# Nanobody variants against a parvulin-like PPIase

The target is a parvulin-like peptidyl-prolyl isomerase (PPIase), from a family of enzymes that interconvert the cis and trans forms of peptide bonds preceding proline. Its site is a largely hydrophobic pocket bordered by loops with accessible backbone groups.

Target sequence: MPSNKEAGFRNNTHREHTMAQAQARHILVEDEALCNELKTKIVGGEDFADVAREHSTCPSARSGGDLGSFGPGQMVPEFDTVVFSAELNEVQGPVKTQFGYHLIEVTSRSD

Starting nanobody (VHH) sequence: QVQLVETGGGLVQPGGSLRLSCAASGFSVDLYNMGWARQVPGKGLEWVSRILKSGSTDYQDSVKGRFTISRDNAKSTVYLQMNSLKPEDTAVYYCAKLSGKHFLGNNLWGQGTQVTVSS

Structure prediction before any mutation:
């Protein structure tokens, strides 16, 4: 069952990192073993976008896994944590979410 | 106050049709991207369809041509018309108010409605 998120209103400080932006791409698969296999292929030189088009079960597969630009807190927590802490241009994962297993690569970040 | 409630699920034979409804309260459905996802017990949540604020629609390949997403702003309701149903379509179907275009966003989800396709 997917979780409902209803953020309570906060009367509070404008934090500077709320202006941060990241760009990332990802590959989503149901099977963890497949996710690990795909990571090995990409680290070994296969093109991330081609692997995404062939294997990812997310709509972004059609765009090579591209998720575009987003700020902190806009994605599910498992994604958010990785995107705003990981080394740029390095494939992370498998990362588990309610959708399955992800490979994630942060392609730019403003902080 | 903001809430989504799905209805219209049930048992149907292969080849049959169902129409799912997602009643929204606390916001206007035409001001947000909306979508449907489904989950088979023990499996991950799988996107099915989305309708963007613009009215543009998109579908997972396995349901293209069989399922149609639509909305009725006056009734604050999003629909999923499901035709030519297959046993593989058996799942709990969830409506979502998408926080962007992505099902990976921090979305608002309904409680789900069961669809069972079985002879």

All structures and binding effects described here are computed, not measured. Residues are numbered sequentially along each chain, not by an antibody scheme.

In the starting model, L104 in the binder's CDR3 sits among target H26, L67, F79, F99 and H102, and forms a main-chain hydrogen bond with target V76. Binder H102 lies against target L67 and M75, and binder F103 against target F99. Binder N106 hydrogen-bonds to the backbone of target G73, Q74 and M75.

In the binder's framework, K43 meets target E30, L45 meets target Q98 and F99, W47 meets target P59, and W109 meets target F99. Binder D58, in CDR2, forms a salt bridge with target R62, which also lies near the like charge of binder K64. Each trial is compared with the current lead, initially this design.

## Trial 1: N106F

The CDR3 mutation N106F is predicted to be very harmful. The asparagine side chain hydrogen-bonds to the backbone of target G73 and M75, which a phenyl ring cannot do. The variant has no reliable binding pose, plausibly because it trades these bonds for bulk.

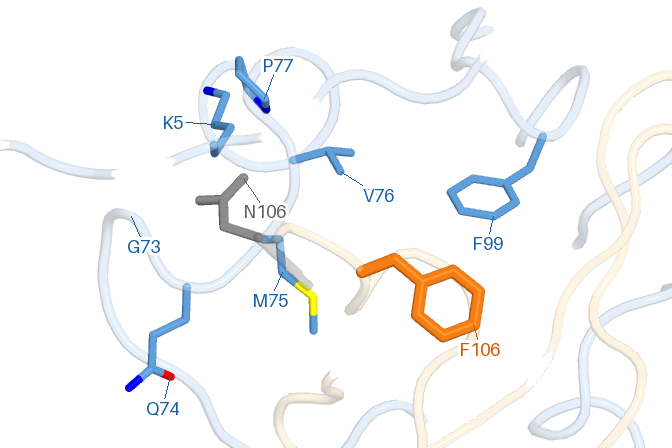
N106F laid onto the earlier pose, with the old side chain gray, the new one orange and target residues, including G73, Q74 and M75, blue. In every panel, a dashed line is a polar contact in that particular model; a bond that most other predictions lack is treated as absent in the text.

## Trial 2: H102T

With H102T in the binder's CDR3, predicted affinity falls sharply. The histidine ring rests on target L67 and M75, whereas the threonine variant cannot be placed with confidence. A short, branched side chain probably fails to cover this surface.

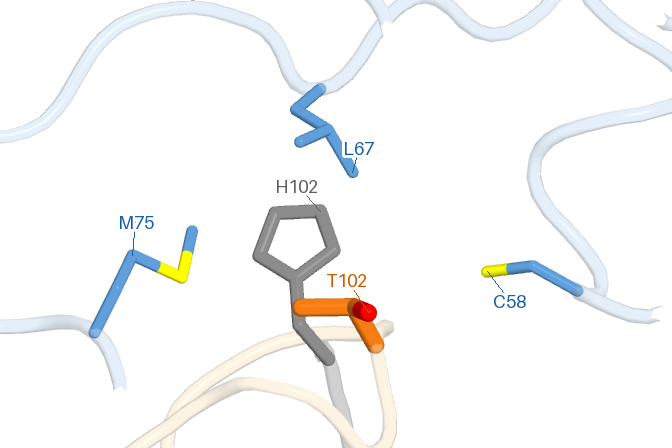
Binder mutation H102T beside target C58, L67 and M75.

## Trial 3: F103Y

F103Y, also in CDR3, is predicted to destabilize the complex severely. Phenylalanine contacts target F99, and adding a hydroxyl leaves the binding pose uncertain. The ring tip may lack the room or the hydrogen-bond partner that a polar group needs.

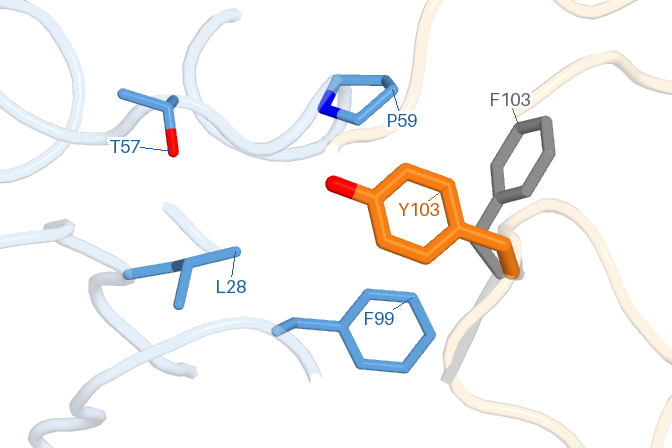
F103Y with target L28, T57, P59 and F99.

## Trial 4: L104M

On changing CDR3 residue L104 to methionine, predicted affinity increases. Methionine keeps the contacts with target H26, L67 and F99 and the main-chain bond to target V76. It reaches target C58 but leaves target F79 and H102, while binder F103 loses contact with target F99.

A flexible, unbranched chain may settle into the pocket more easily than leucine, although this exchange of contacts does not clearly explain the gain. The L104M variant becomes the current lead.

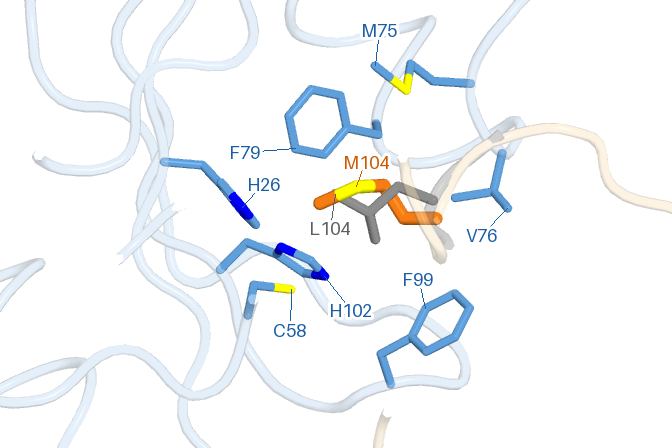
L104M among target H26, C58, M75, V76, F79, F99 and H102.

## Trial 5: G105L

G105L in CDR3 is predicted to be highly damaging. Glycine only grazes target Q74, M75 and V76, yet the leucine variant yields no dependable pose. The loop may pass too close to the target to admit a large side chain, or may need glycine's backbone freedom.

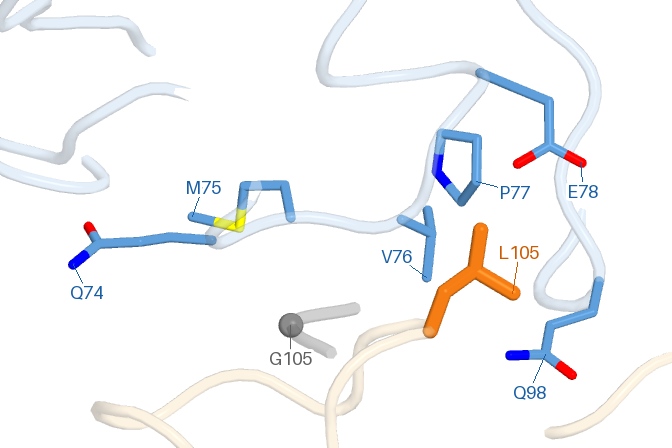
G105L laid onto the earlier pose, near target Q74, M75, V76 and Q98.

## Trial 6: M104I

Predicted affinity rises with M104I in CDR3. Isoleucine gives up target C58 but adds target M75 and F79, keeping target H26, L67 and F99 and the main-chain bond to target V76. Its compact, β-branched shape probably suits the nonpolar walls of the pocket and may also steady the loop. I104 is carried forward.

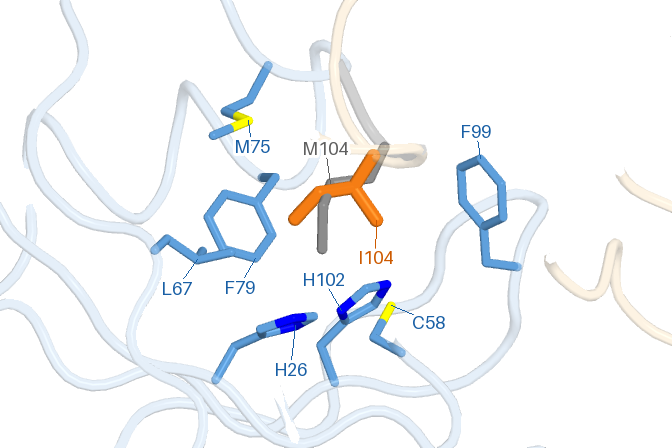
M104I among target H26, C58, L67, M75, F79 and F99.

## Trial 7: N106H

N106H brings a large decrease in predicted affinity. In the current lead, this asparagine bonds to the backbone of target G73 through its side chain and to target Q74 through its main chain. Histidine keeps no persistent contact with the target, and the binder shifts position. Polarity alone appears insufficient, suggesting that the size and geometry of the amide matter.

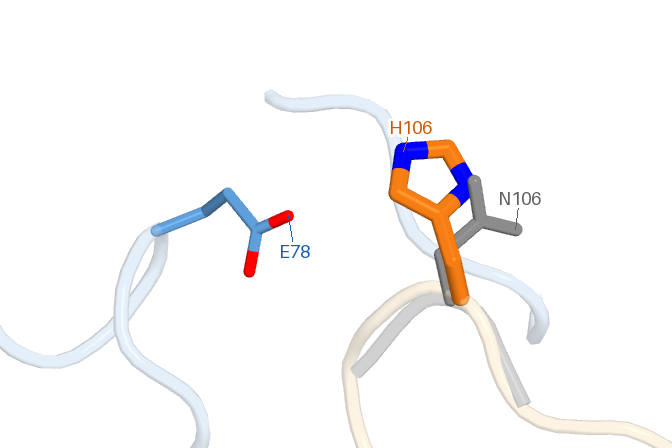
N106H with target E78, the old binder laid onto the new pose.

## Trial 8: F103Y

Made alongside I104, F103Y is predicted to be very harmful. The binder's phenylalanine now lies against target P59, and the tyrosine variant again has no well-defined pose. The hydroxyl is therefore disfavored with either leucine or isoleucine as the next residue in the loop.

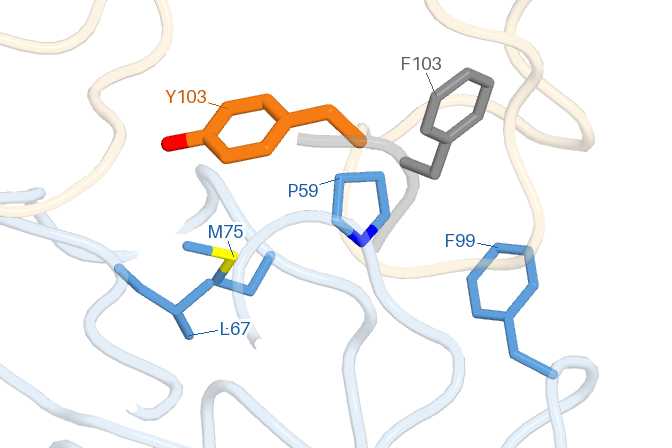
F103Y with target P59, L67, M75 and F99.

## Trial 9: I104Y

I104Y is predicted to destabilize the complex greatly. Isoleucine nestles among target H26, L67, M75, F79 and F99, but no convincing arrangement emerges for tyrosine. Its long, rigid ring and polar tip are probably more than the pocket can accommodate.

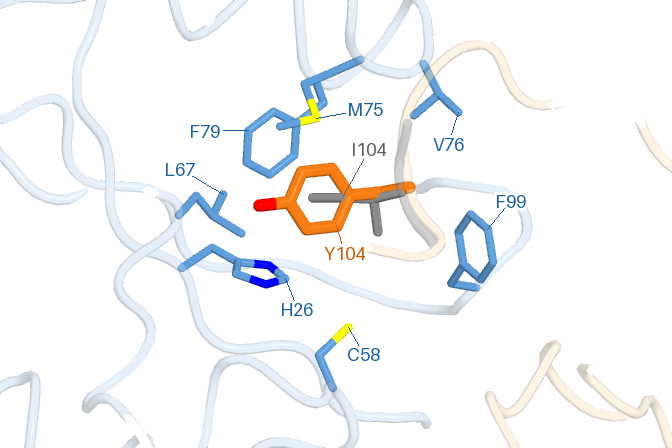
I104Y laid onto the earlier pose, among target H26, L67, M75, F79 and F99.

## Trial 10: H102N

With binder mutation H102N, predicted affinity falls steeply. In the current lead, the histidine covers target L67 and M75 and also hydrogen-bonds to the backbone of target L67. The placement of the asparagine variant is uncertain. Asparagine can form hydrogen bonds but, like threonine, lacks the aromatic face that may matter here.

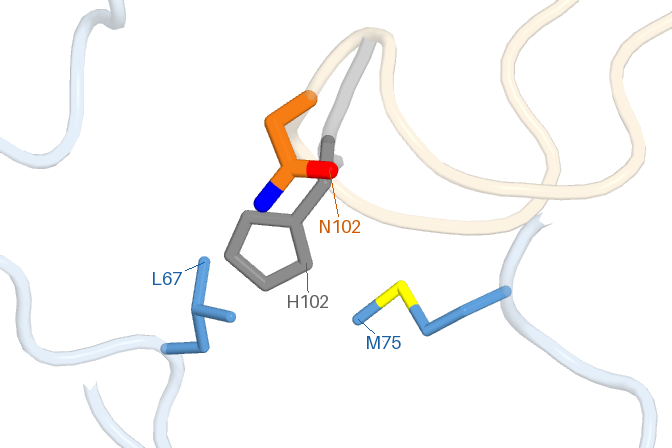
Binder mutation H102N laid onto the earlier pose, beside target L67 and M75.

## Trial 11: G105I

G105I is predicted to be severely damaging. Glycine's light contact with target Q74, M75 and V76 gives way to a complex that cannot be modelled reliably. As with leucine, crowding or strain in the binder's backbone is a likely cause.

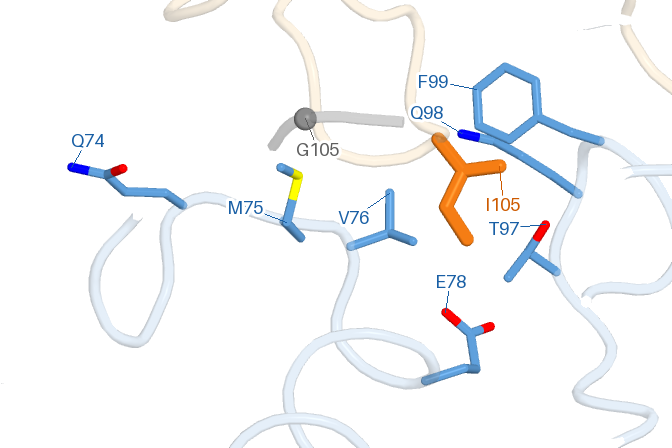
G105I laid onto the earlier pose, near target Q74, M75, V76 and F99.

## Trial 12: L52E

The CDR2 mutation L52E is predicted to be helpful. Neither leucine nor glutamate touches the target consistently, so direct contacts do not explain the result. A charged side chain might suit a solvent-facing position or alter longer-range electrostatics, but both ideas are conjecture. E52 joins I104 in the current lead.

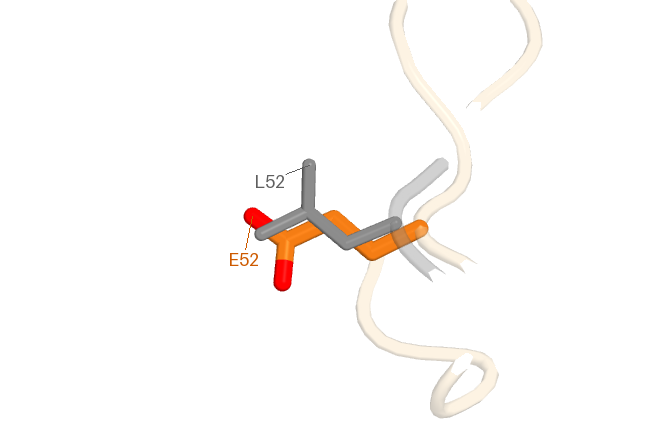
L52E, with no target residue close enough to be drawn.

## Trial 13: I104Q

Predicted affinity decreases sharply with I104Q. Isoleucine presents hydrocarbon to target L67, M75, F79 and F99, whereas the glutamine variant finds no reliable pose. Glutamine is close to methionine in length, so the cost of burying a polar amide is a likelier explanation than size.

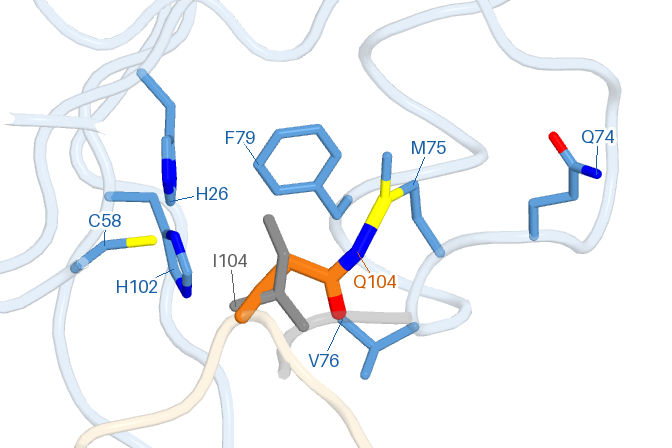
I104Q among target H26, C58, M75, V76, F79 and H102.

## Trial 14: N106F

In the binder carrying E52 and I104, N106F is predicted to be highly damaging. Asparagine's bonds to target G73 and Q74 are replaced by an uncertain pose, as happens in the starting design. The mutations elsewhere do not appear to compensate for the missing amide.

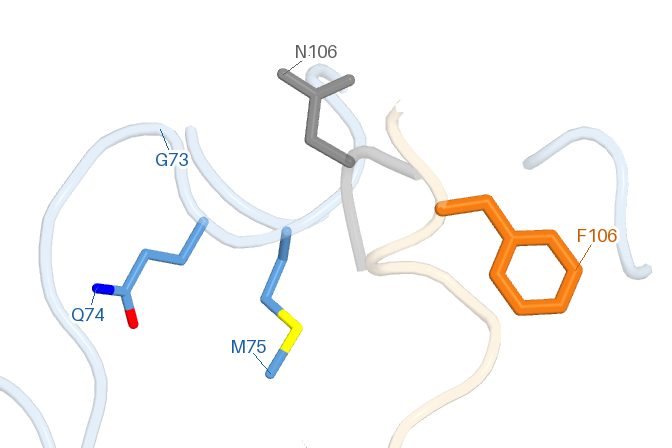
N106F laid onto the earlier pose, beside target G73, Q74 and M75.

## Trial 15: N106P

N106P is predicted to destabilize the complex strongly. Proline has neither the side-chain amide that bonds to target G73 nor a backbone NH, and its ring could disturb the main-chain pairing with target Q74. Either effect could explain why the variant has no well-defined binding mode.

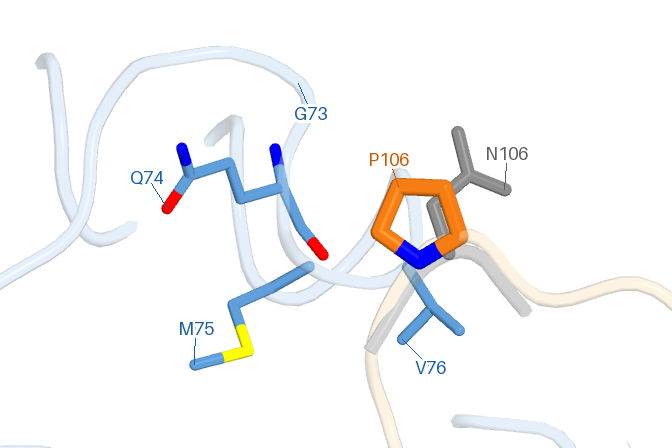
N106P laid onto the earlier pose, beside target G73, Q74, M75 and V76.

## Trial 16: F103L

F103L causes a large fall in predicted affinity. Phenylalanine rests on target P59, while leucine loses that contact and only brushes target F99. Aromatic rings often stack well against proline, and a shorter aliphatic chain may not span the gap. Together with the tyrosine results, this suggests a preference for an unsubstituted ring.

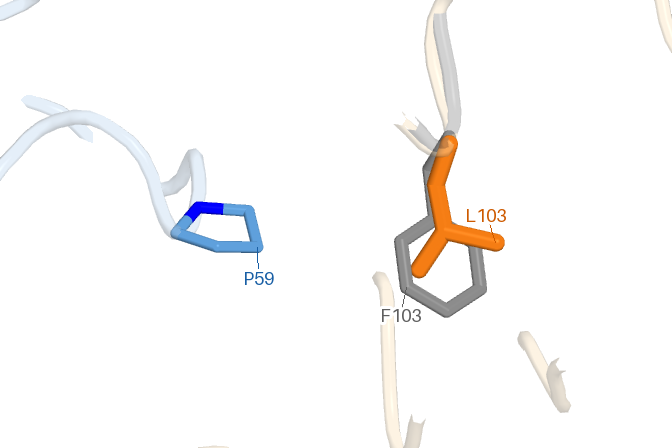
F103L beside target P59.

## Trial 17: R50L

R50L in CDR2 is predicted to be very harmful. Arginine only skims target P59, whereas leucine sits against it, and binder N106 gains a hydrogen bond to the backbone of target M75. These added contacts do not account for the outcome. Arginine may contribute through its charge or by supporting the binder's own structure, and it is retained.

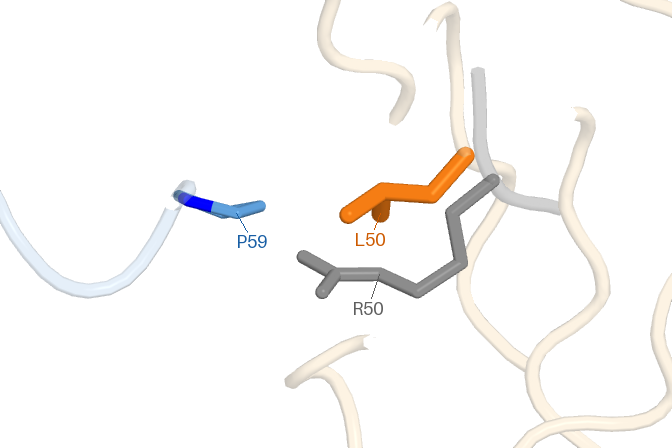
R50L beside target P59.

## Trial 18: N106L

With N106L, predicted affinity decreases greatly. Leucine resembles asparagine in size and branching but cannot make its side-chain bond to target G73, and the variant is not placed reliably. This similarity in shape points to hydrogen bonding as an important part of asparagine's role.

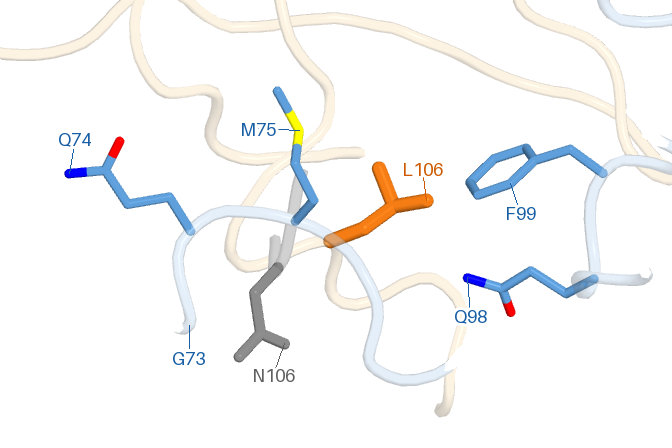
N106L laid onto the earlier pose, near target G73, Q74, M75, Q98 and F99.

## Trial 19: I104M

Predicted affinity falls with I104M, though less than with tyrosine or glutamine at this position. Methionine keeps target H26, F79 and F99 and the main-chain bond to target V76. It gains target H102 but loses target L67 and M75, which may leave that side of the pocket less well filled. The order agrees with trial 6, now with E52 present, and I104 stays.

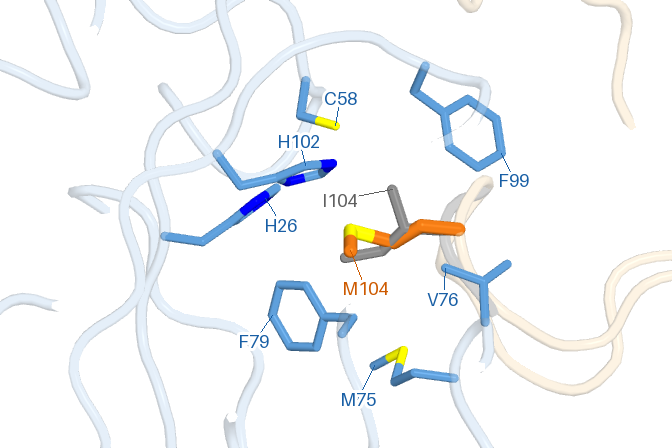
I104M among target H26, C58, M75, V76, F79, F99 and H102.

## The best design and what the target favors

The best design is that of trial 12. It differs from the start by L52E and L104I, has a confidently modelled interface, and is predicted to bind far better than the starting nanobody.

Final sequence: QVQLVETGGGLVQPGGSLRLSCAASGFSVDLYNMGWARQVPGKGLEWVSRIEKSGSTDYQDSVKGRFTISRDNAKSTVYLQMNSLKPEDTAVYYCAKLSGKHFIGNNLWGQGTQVTVSS

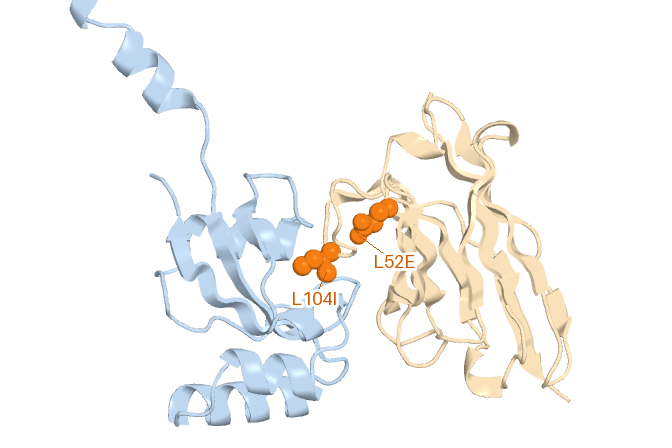
The whole final complex, with the target pale blue, the binder pale orange and side chains that differ from the start as orange spheres.

The predictions favor an interface centered on binder positions 102 to 106. Position 104 calls for a medium-sized hydrophobic side chain in the pocket formed by target H26, L67, M75, F79 and F99, with isoleucine ahead of methionine and methionine ahead of leucine. Among the residues tried around it, the models prefer histidine at 102 against target L67 and M75, phenylalanine at 103 against target P59, glycine at 105, and asparagine at 106 to bond with the backbone of target G73 and Q74.

In CDR2, the predictions favor arginine at 50 and glutamate at 52 over leucine, although neither makes substantial contact with the target. Binder K43, G44, L45, W47 and W109 extend the modelled interface across target E30, C58, P59, Q98 and F99, and binder D58 pairs with target R62. These positions are not varied, so their preferences remain unknown.

The changes to avoid, according to the predictions, are threonine or asparagine at binder position 102, a hydroxyl or loss of the ring at 103, a bulky or polar residue at 104, a large side chain at 105, and replacement of the amide at 106. Added contact is not sufficient in itself, as R50L enlarges the set of contacts while sharply lowering predicted affinity.